# Designing a minibinder for a Thermaceae glutaredoxin domain-containing protein

The target is a glutaredoxin domain-containing protein from Thermaceae.

Target sequence: MVRVYGIPGCGPCEIVKMFLAQKGVPFEFVNAREDEEALKKVTALAGSPTAGVVLEWEGGTEVIRGVSPASLHAWLARYRGKEA

Starting binder sequence: SEEEMAEDMLGVLARMPRSRPERERIAREMIENAEDPEELARVFEGVIDLLRERIRDGRRDGEISERELRELRELLPFVQRILRELRRHIRRHQ

The predicted pose of the binder on its target:
Amino acid sequence: MVRVYGIPGCGPCEIVKMFLAQKGVPFEFVNAREDEEALKKVTALAGSPTAGVVLEWEGGTEVIRGVSPASLHAWLARYRGKEA
Amino acid sequence: SEEEMAEDMLGVLARMPRSRPERERIAREMIENAEDPEELARVFEGVIDLLRERIRDGRRDGEISERELRELRELLPFVQRILRELRRHIRRHQ
Repeated sequence: MVRVYGIPGCGPCEIVKMFLAQKGVPFEFVNAREDEEALKKVTALAGSPTAGVVLEWEGGTEVIRGVSPASLHAWLARYRGKEA
Repeated sequence: SEEEMAEDMLGVLARMPRSRPERERIAREMIENAEDPEELARVFEGVIDLLRERIRDGRRDGEISERELRELRELLPFVQRILRELRRHIRRHQ
């Protein structure tokens, strides 16, 4: 279970959601436009509310800045417990 | 691997909204927010190769429906345009 914090409809956010769906990873989207604490989290970690997404799961928190296939693949390996 | 990244990106692109304005907006934001535009360009090159292979093989082998083949043929020019715009973006910021 992954929480995805971002602005609905932004490019990076949509790409991350589609990637998770493609890989069969269950997720919950937290709309930073409607949640002040979520907005603060995204802005603080990604530098801008539309420049990236925050992924939160039992293993930690990860910031995906922009669109980066390498970052998404690296995160997925950690999420599934394949990365040391 | 770059091959796996291209396959995943193809899946992502196939899931994009059918609405042309929304598709264009997501594509534009993808280019503008790319953390490593040269990496993304290489991934899109791989996506184009996969699309060409699937269209060619699907037509020859009959493995995919006429609708699926048409969807792949429509997706190819869209991805080619994204790559062209991304390369233009890279040149502008060199």

All structures and outcomes here are computed predictions, not laboratory measurements.

## Step 1: Asp8Asn

What does Asp8Asn do in the binder's first helix? The predicted effect is negative. Asp8 rests against target Phe19 and Lys23, forming a salt bridge with the lysine. The variant cannot be placed reliably, but asparagine is similar in size and neutral, so the lost charge is a plausible cause. The starting design stays.

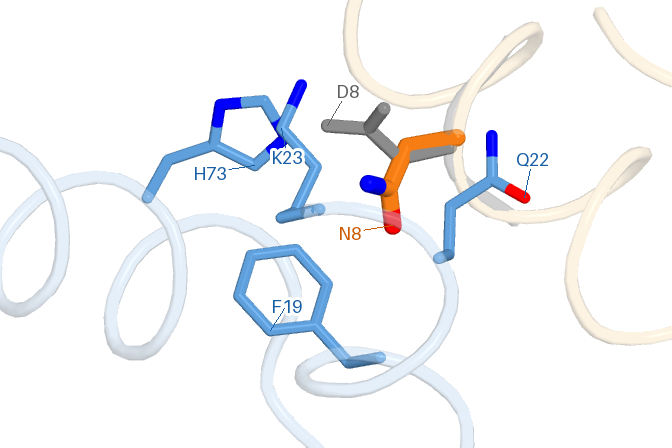
Asp8Asn overlaid on the earlier pose near target Phe19, Lys23 and His73, with the old side chain gray, the new one orange and target residues blue. The close-ups each come from a single predicted structure, whose polar contacts are dashed; the description keeps to bonds found in a majority of the models.

## Step 2: Val12Arg + Arg25Gln + Glu29Asp + Leu40Ile

How does Val12Arg + Arg25Gln + Glu29Asp + Leu40Ile fare? It ranks far worse and is dropped. Originally, Val12 touches target Ile15, Met18 and Phe19, Leu40 meets target Pro69, and Arg25 and Glu29 hydrogen-bond to the target backbone at Gly9 and Gly11, respectively. No dependable pose emerges. Arginine may be ill-suited to valine's nonpolar surroundings, though no change is isolated.

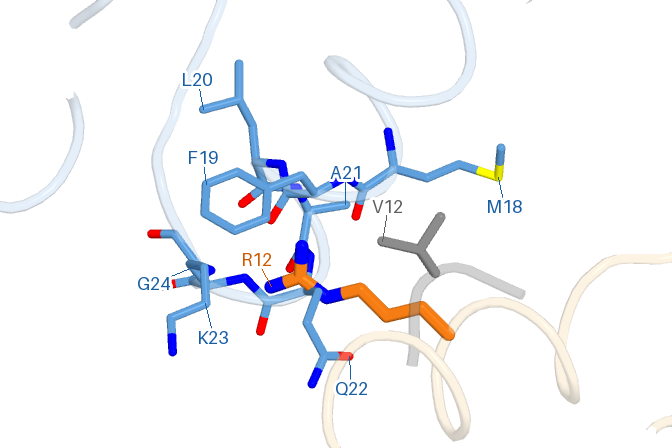
Val12Arg overlaid on the earlier pose near target Met18, Phe19 and Gln22.

## Step 3: Arg15Gln

Does Arg15Gln matter in the first helix? The ranking is about the same, so the starting design stays. Arginine lies against target Met18 and Ala21. Glutamine gives up Ala21 but keeps Met18 and hydrogen-bonds to its backbone, perhaps an even trade.

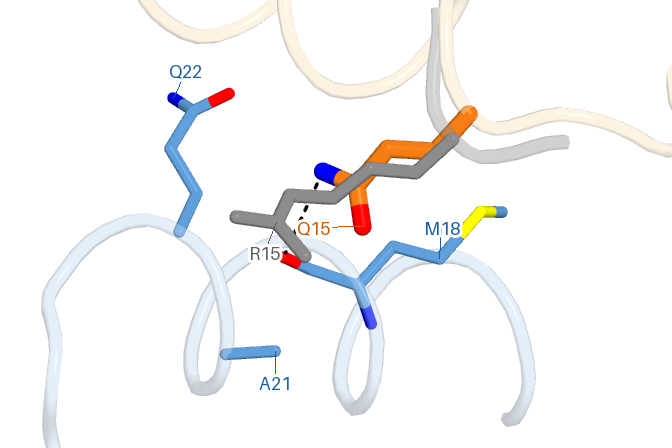
Arg15Gln beside target Met18, Ala21 and Gln22.

## Step 4: Met9Trp

What follows from Met9Trp in the same helix? Computed binding goes up sharply, making this the best design so far. Methionine only grazes target Pro69, whereas tryptophan reaches Ile15, Phe19, Pro69, Leu72 and His73. Its broad ring probably fills an underused, largely hydrophobic patch.

Neighboring binder residues adjust: Val12 and Arg15 gain target Gln22, and Ile26 takes up the contact with target Ile15 that Val12 loses.

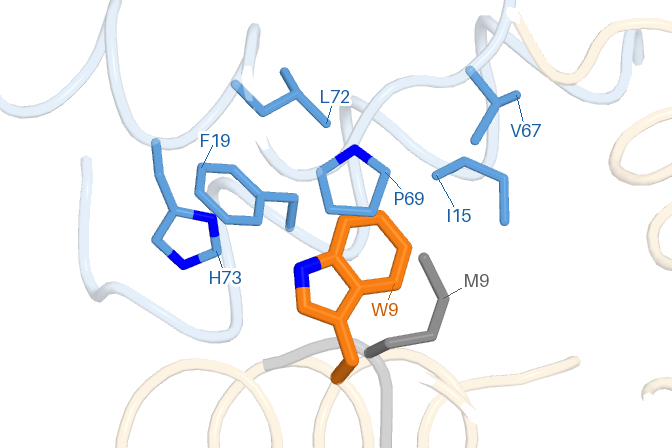
Met9Trp among target Ile15, Phe19, Pro69, Leu72 and His73.

## Step 5: Arg15Gln

With Trp9 carried forward, what does Arg15Gln do? The predicted effect is neutral, and arginine stays. Glutamine loses target Ala21 and the hydrogen bond to target Gln22, but bonds to the backbone of Met18. Either flexible polar side chain apparently serves.

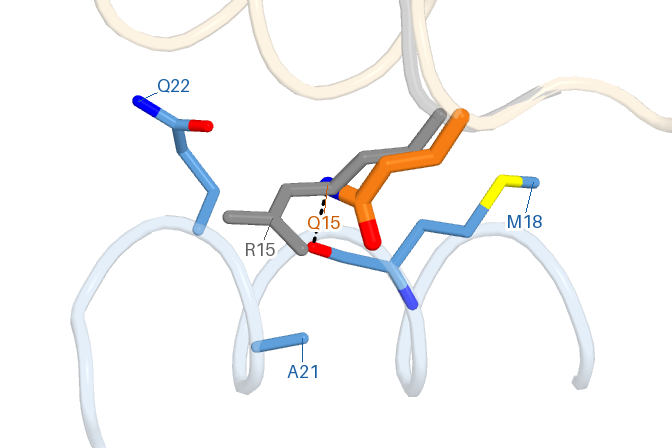
Arg15Gln near target Met18, Ala21 and Gln22.

## Step 6: Arg15Tyr

And how does Arg15Tyr compare? It is computed to be strongly unfavorable and is discarded. Tyrosine touches target Met18 and Ala21 but, unlike arginine or glutamine, makes no hydrogen bond. Binder Trp9 also loses target Phe19, and Val12 loses Met18, suggesting that the rigid ring unsettles nearby packing.

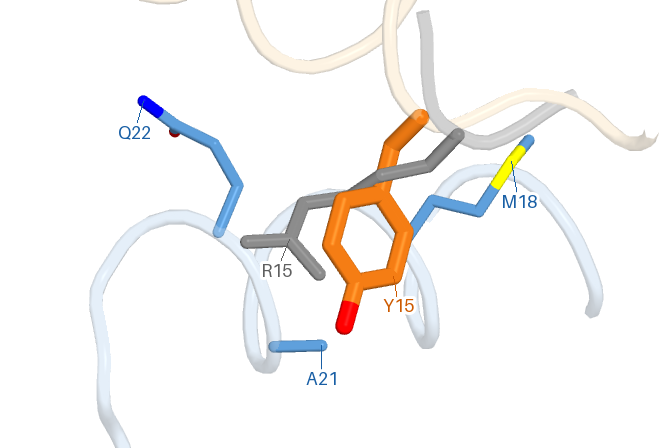
Arg15Tyr beside target Met18, Ala21 and Gln22.

## Step 7: Asp8Ser + Met16Ala + Arg25Lys + Glu29Asp

What comes of Asp8Ser + Met16Ala + Arg25Lys + Glu29Asp? Computed binding goes down steeply, so the set is dropped. Ser8 replaces the salt bridge to target Lys23 with a hydrogen bond, and Ala16 scarcely reaches target Met18. Lys25 keeps the bond to target Gly9, but Asp29 loses the one to Gly11. Shorter side chains may weaken several contacts together.

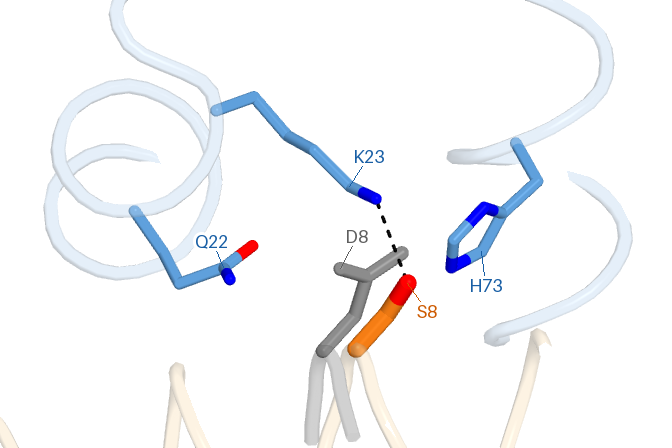
Asp8Ser near target Gln22, Lys23 and His73.

## Step 8: Met30Gln

How does the second helix take Met30Gln? The predicted effect is strongly negative, and methionine stays. Both residues contact target Ile15 and Val67, but glutamine brings a polar amide to these hydrocarbon side chains, probably shedding water without compensation. Binder Trp9 also loses target His73.

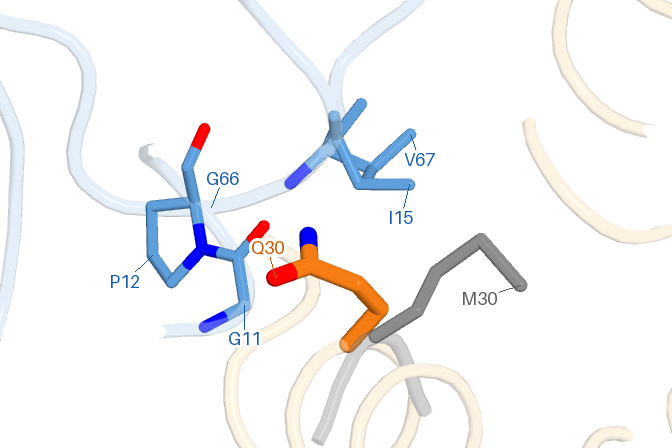
Met30Gln beside target Ile15 and Val67.

## Step 9: Asp8His + Gly11Leu + Arg25Lys + Glu35Leu

Where does Asp8His + Gly11Leu + Arg25Lys + Glu35Leu rank? Far worse, and it is set aside. Beforehand, binder Gly11 only brushes target Gln22, Arg25 bonds to target Gly9, and loop residue Glu35 engages target Val67, Ser68 and Ser71. The new pose is uncertain. Removing the charge facing target Lys23 may contribute, but the changes cannot be separated.

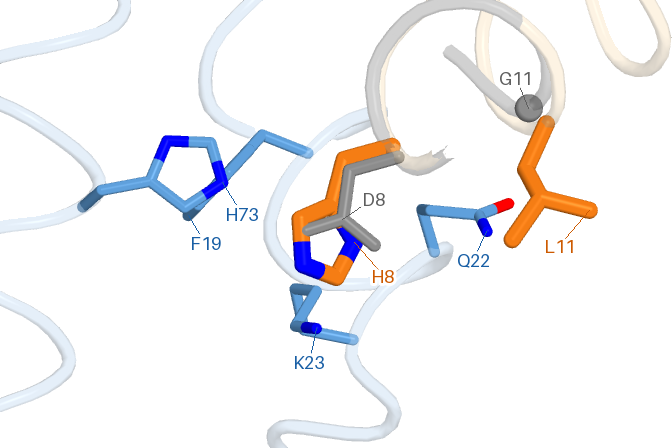
Asp8His and Gly11Leu overlaid on the earlier pose near target Phe19, Gln22, Lys23 and His73.

## Step 10: Asp8Glu

What is the effect of Asp8Glu, which lengthens the acid by one carbon? It is computed to be unfavorable, so aspartate stays. The salt bridge to target Lys23 survives, but aspartate's hydrogen bond to target His73 disappears, as does Trp9's contact there. Together with Asp8Asn, this suggests that both length and charge matter.

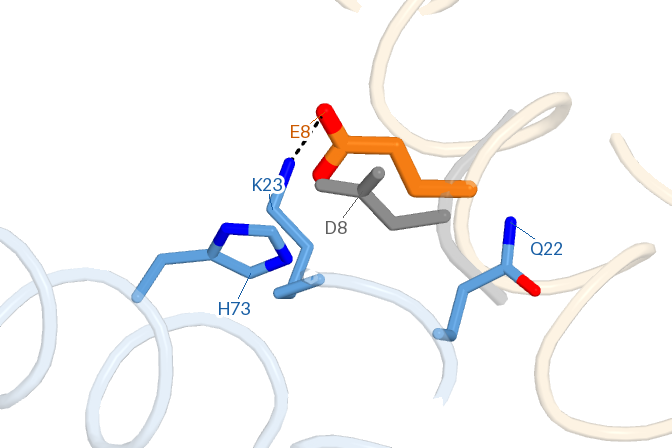
Asp8Glu near target Lys23 and His73.

## Step 11: Val12Met + Arg15Thr + Glu29His + Glu39Asn

What happens with Val12Met + Arg15Thr + Glu29His + Glu39Asn? Computed binding goes down substantially, and none is kept. Met12 retains valine's partners, while His29 shifts its hydrogen bond from target Gly11 to Gly9. Thr15 hardly reaches the target, and Asn39 loses glutamate's packing at target Pro69 and Ala70 and its bond to the Ala70 backbone. Binder Trp9 also loses target Phe19 and His73, so the cost may be shared.

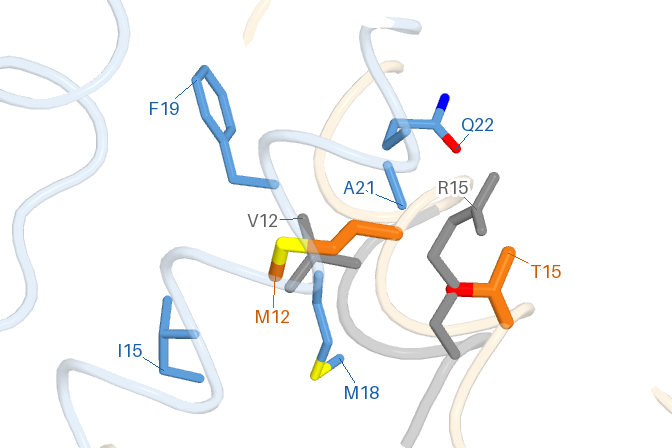
Val12Met and Arg15Thr near target Met18, Phe19, Ala21 and Gln22.

## Step 12: Trp9Ile + Gly11Asn + Met16Arg + Glu29Met

How does Trp9Ile + Gly11Asn + Met16Arg + Glu29Met perform? It ranks far worse and is dropped, with no trustworthy pose to inspect. Isoleucine is unlikely to cover tryptophan's patch, and methionine's side chain cannot reproduce Glu29's hydrogen bond to target Gly11. Position 16, against target Met18, also gains a charge. Any of these could contribute.

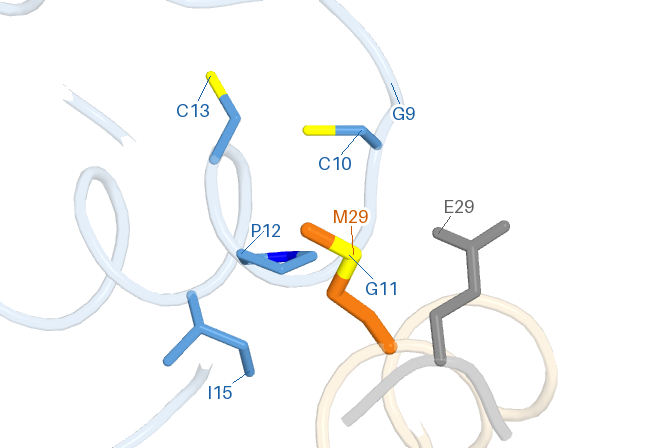
Glu29Met overlaid on the earlier pose near target Gly9, Gly11 and Pro12.

## Step 13: Ile26His + Met30Leu + Glu39Met + Val43Gly

What does Ile26His + Met30Leu + Glu39Met + Val43Gly do across the second and third helices? The predicted effect is strongly negative, and the set is discarded. Previously, Ile26 and Met30 cover target Ile15, while Glu39 and Val43 meet target Pro69. The variant has no reliable placement. Histidine adds polarity, and glycine removes a side chain and tends to destabilize helices, but individual costs remain unknown.

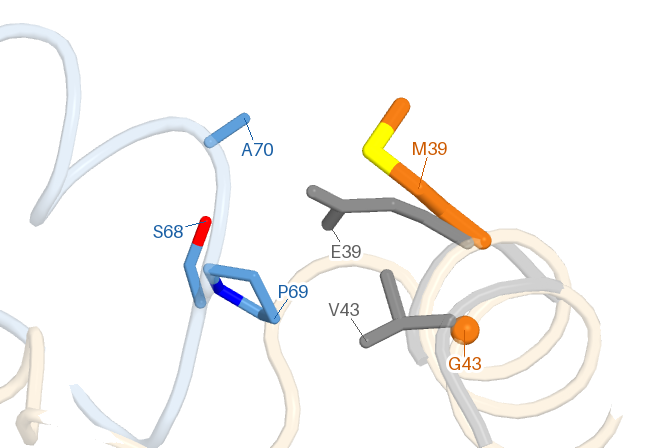
Glu39Met and Val43Gly overlaid on the earlier pose near target Ser68, Pro69 and Ala70.

## Step 14: Arg25Lys + Glu29Gln + Glu53Arg + Arg81Gln

How does Arg25Lys + Glu29Gln + Glu53Arg + Arg81Gln compare? It is computed to be favorable, and all four changes join Trp9 in the best design so far. Gln29 has glutamate's reach and keeps its hydrogen bond to target Gly11, while Lys25 only skims target Gly9, losing arginine's bond. Positions 53 and 81 make no lasting target contact before or after. Binder Glu39 gains a hydrogen bond to target Ser68, but so it does in steps 7 and 10, leaving the improvement without a clear explanation.

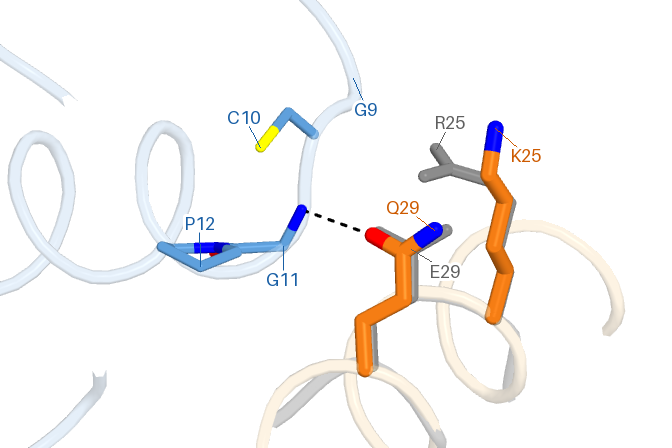
Glu29Gln and Arg25Lys near target Gly9, Cys10, Gly11 and Pro12.

## Step 15: Glu4Asp

Does Glu4Asp alter things near the binder's N-terminus? Computed binding is essentially unchanged, and glutamate stays. The shorter acid loses the salt bridge to target Lys23, which may be dispensable because binder Asp8 also pairs with that lysine.

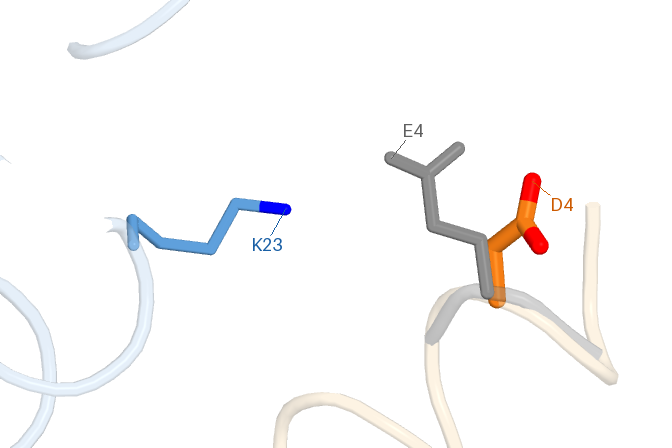
Glu4Asp near target Lys23.

## Step 16: Asn33Phe

What about Asn33Phe in the second helix? It ranks about the same and is not adopted. Phenylalanine keeps the contact with target Pro12 and adds Ala51. The hydrogen bond to target Val67 joins two backbones, which may explain why such different side chains are tolerated.

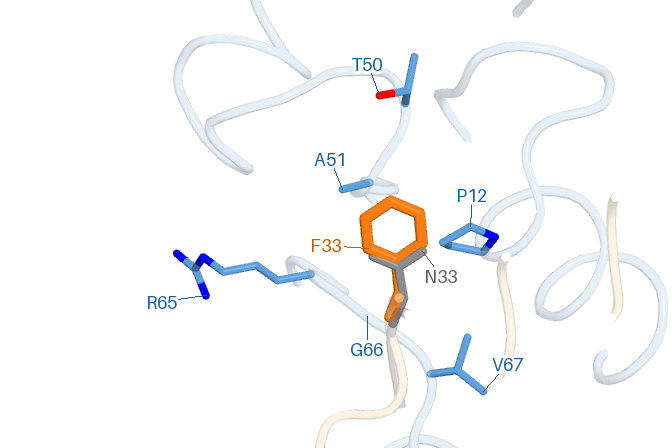
Asn33Phe near target Pro12, Ala51 and Val67.

## Step 17: Glu7Lys

What does the charge reversal Glu7Lys do in the first helix? The predicted effect is neutral, so glutamate remains. Both side chains only graze target Gln22, and charge probably matters little at such a peripheral site.

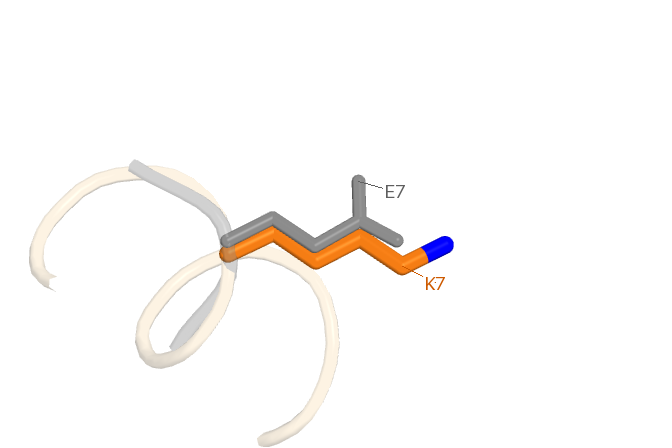
Glu7Lys, with no target residue close enough to be drawn.

## Step 18: Val12Lys

How does the first helix respond to Val12Lys? Computed binding goes down sharply, and valine stays. Valine sits against target Met18, Phe19 and Gln22, whereas the lysine variant cannot be positioned with confidence. A charge is probably costly on this mostly nonpolar surface, consistent with the Val12Arg combination.

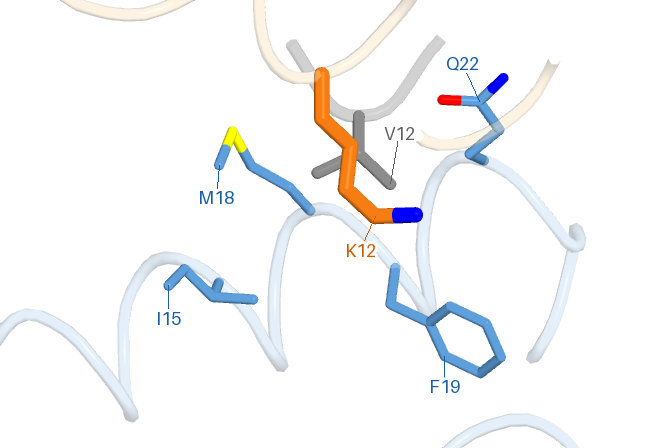
Val12Lys overlaid on the earlier pose near target Ile15, Met18, Phe19 and Gln22.

## What the predictions favor

The best design overall carries Met9Trp + Arg25Lys + Glu29Gln + Glu53Arg + Arg81Gln. It ranks far better than the start, with a confidently predicted interface.

Final binder sequence: SEEEMAEDWLGVLARMPRSRPEREKIARQMIENAEDPEELARVFEGVIDLLRRRIRDGRRDGEISERELRELRELLPFVQQILRELRRHIRRHQ

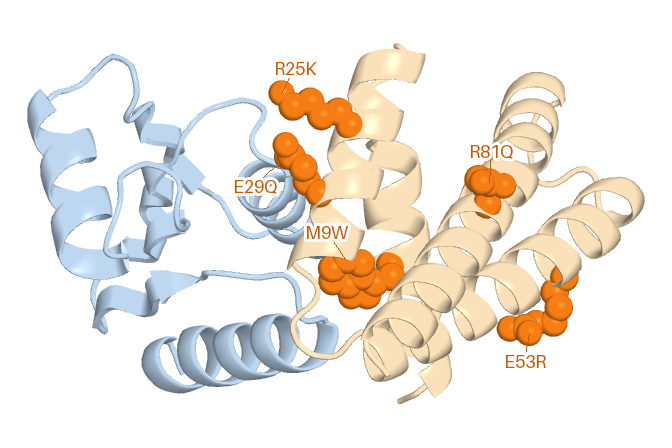
The final complex, with the target pale blue, the binder pale orange and side chains that differ from the start as orange spheres.

The predictions favor a hydrophobic center: a large aromatic at binder position 9 against target Ile15, Phe19, Pro69, Leu72 and His73, flanked by nonpolar residues at 12 and 30. Binder Met5, Met16, Ile26, Leu40 and Val43 extend this packing, though none is tested alone.

Around that center, they favor aspartate at binder position 8, linking target Lys23 and His73, and arginine or glutamine at 15, hydrogen-bonding near target Met18 and Gln22. Binder Gln29 and Glu39 bond to the target backbone, although their individual value is unresolved. Positions 4, 7 and 33 tolerate the changes tried.

The predictions argue against a positive charge at binder position 12, a polar amide at 30, tyrosine at 15, and neutralizing or lengthening Asp8.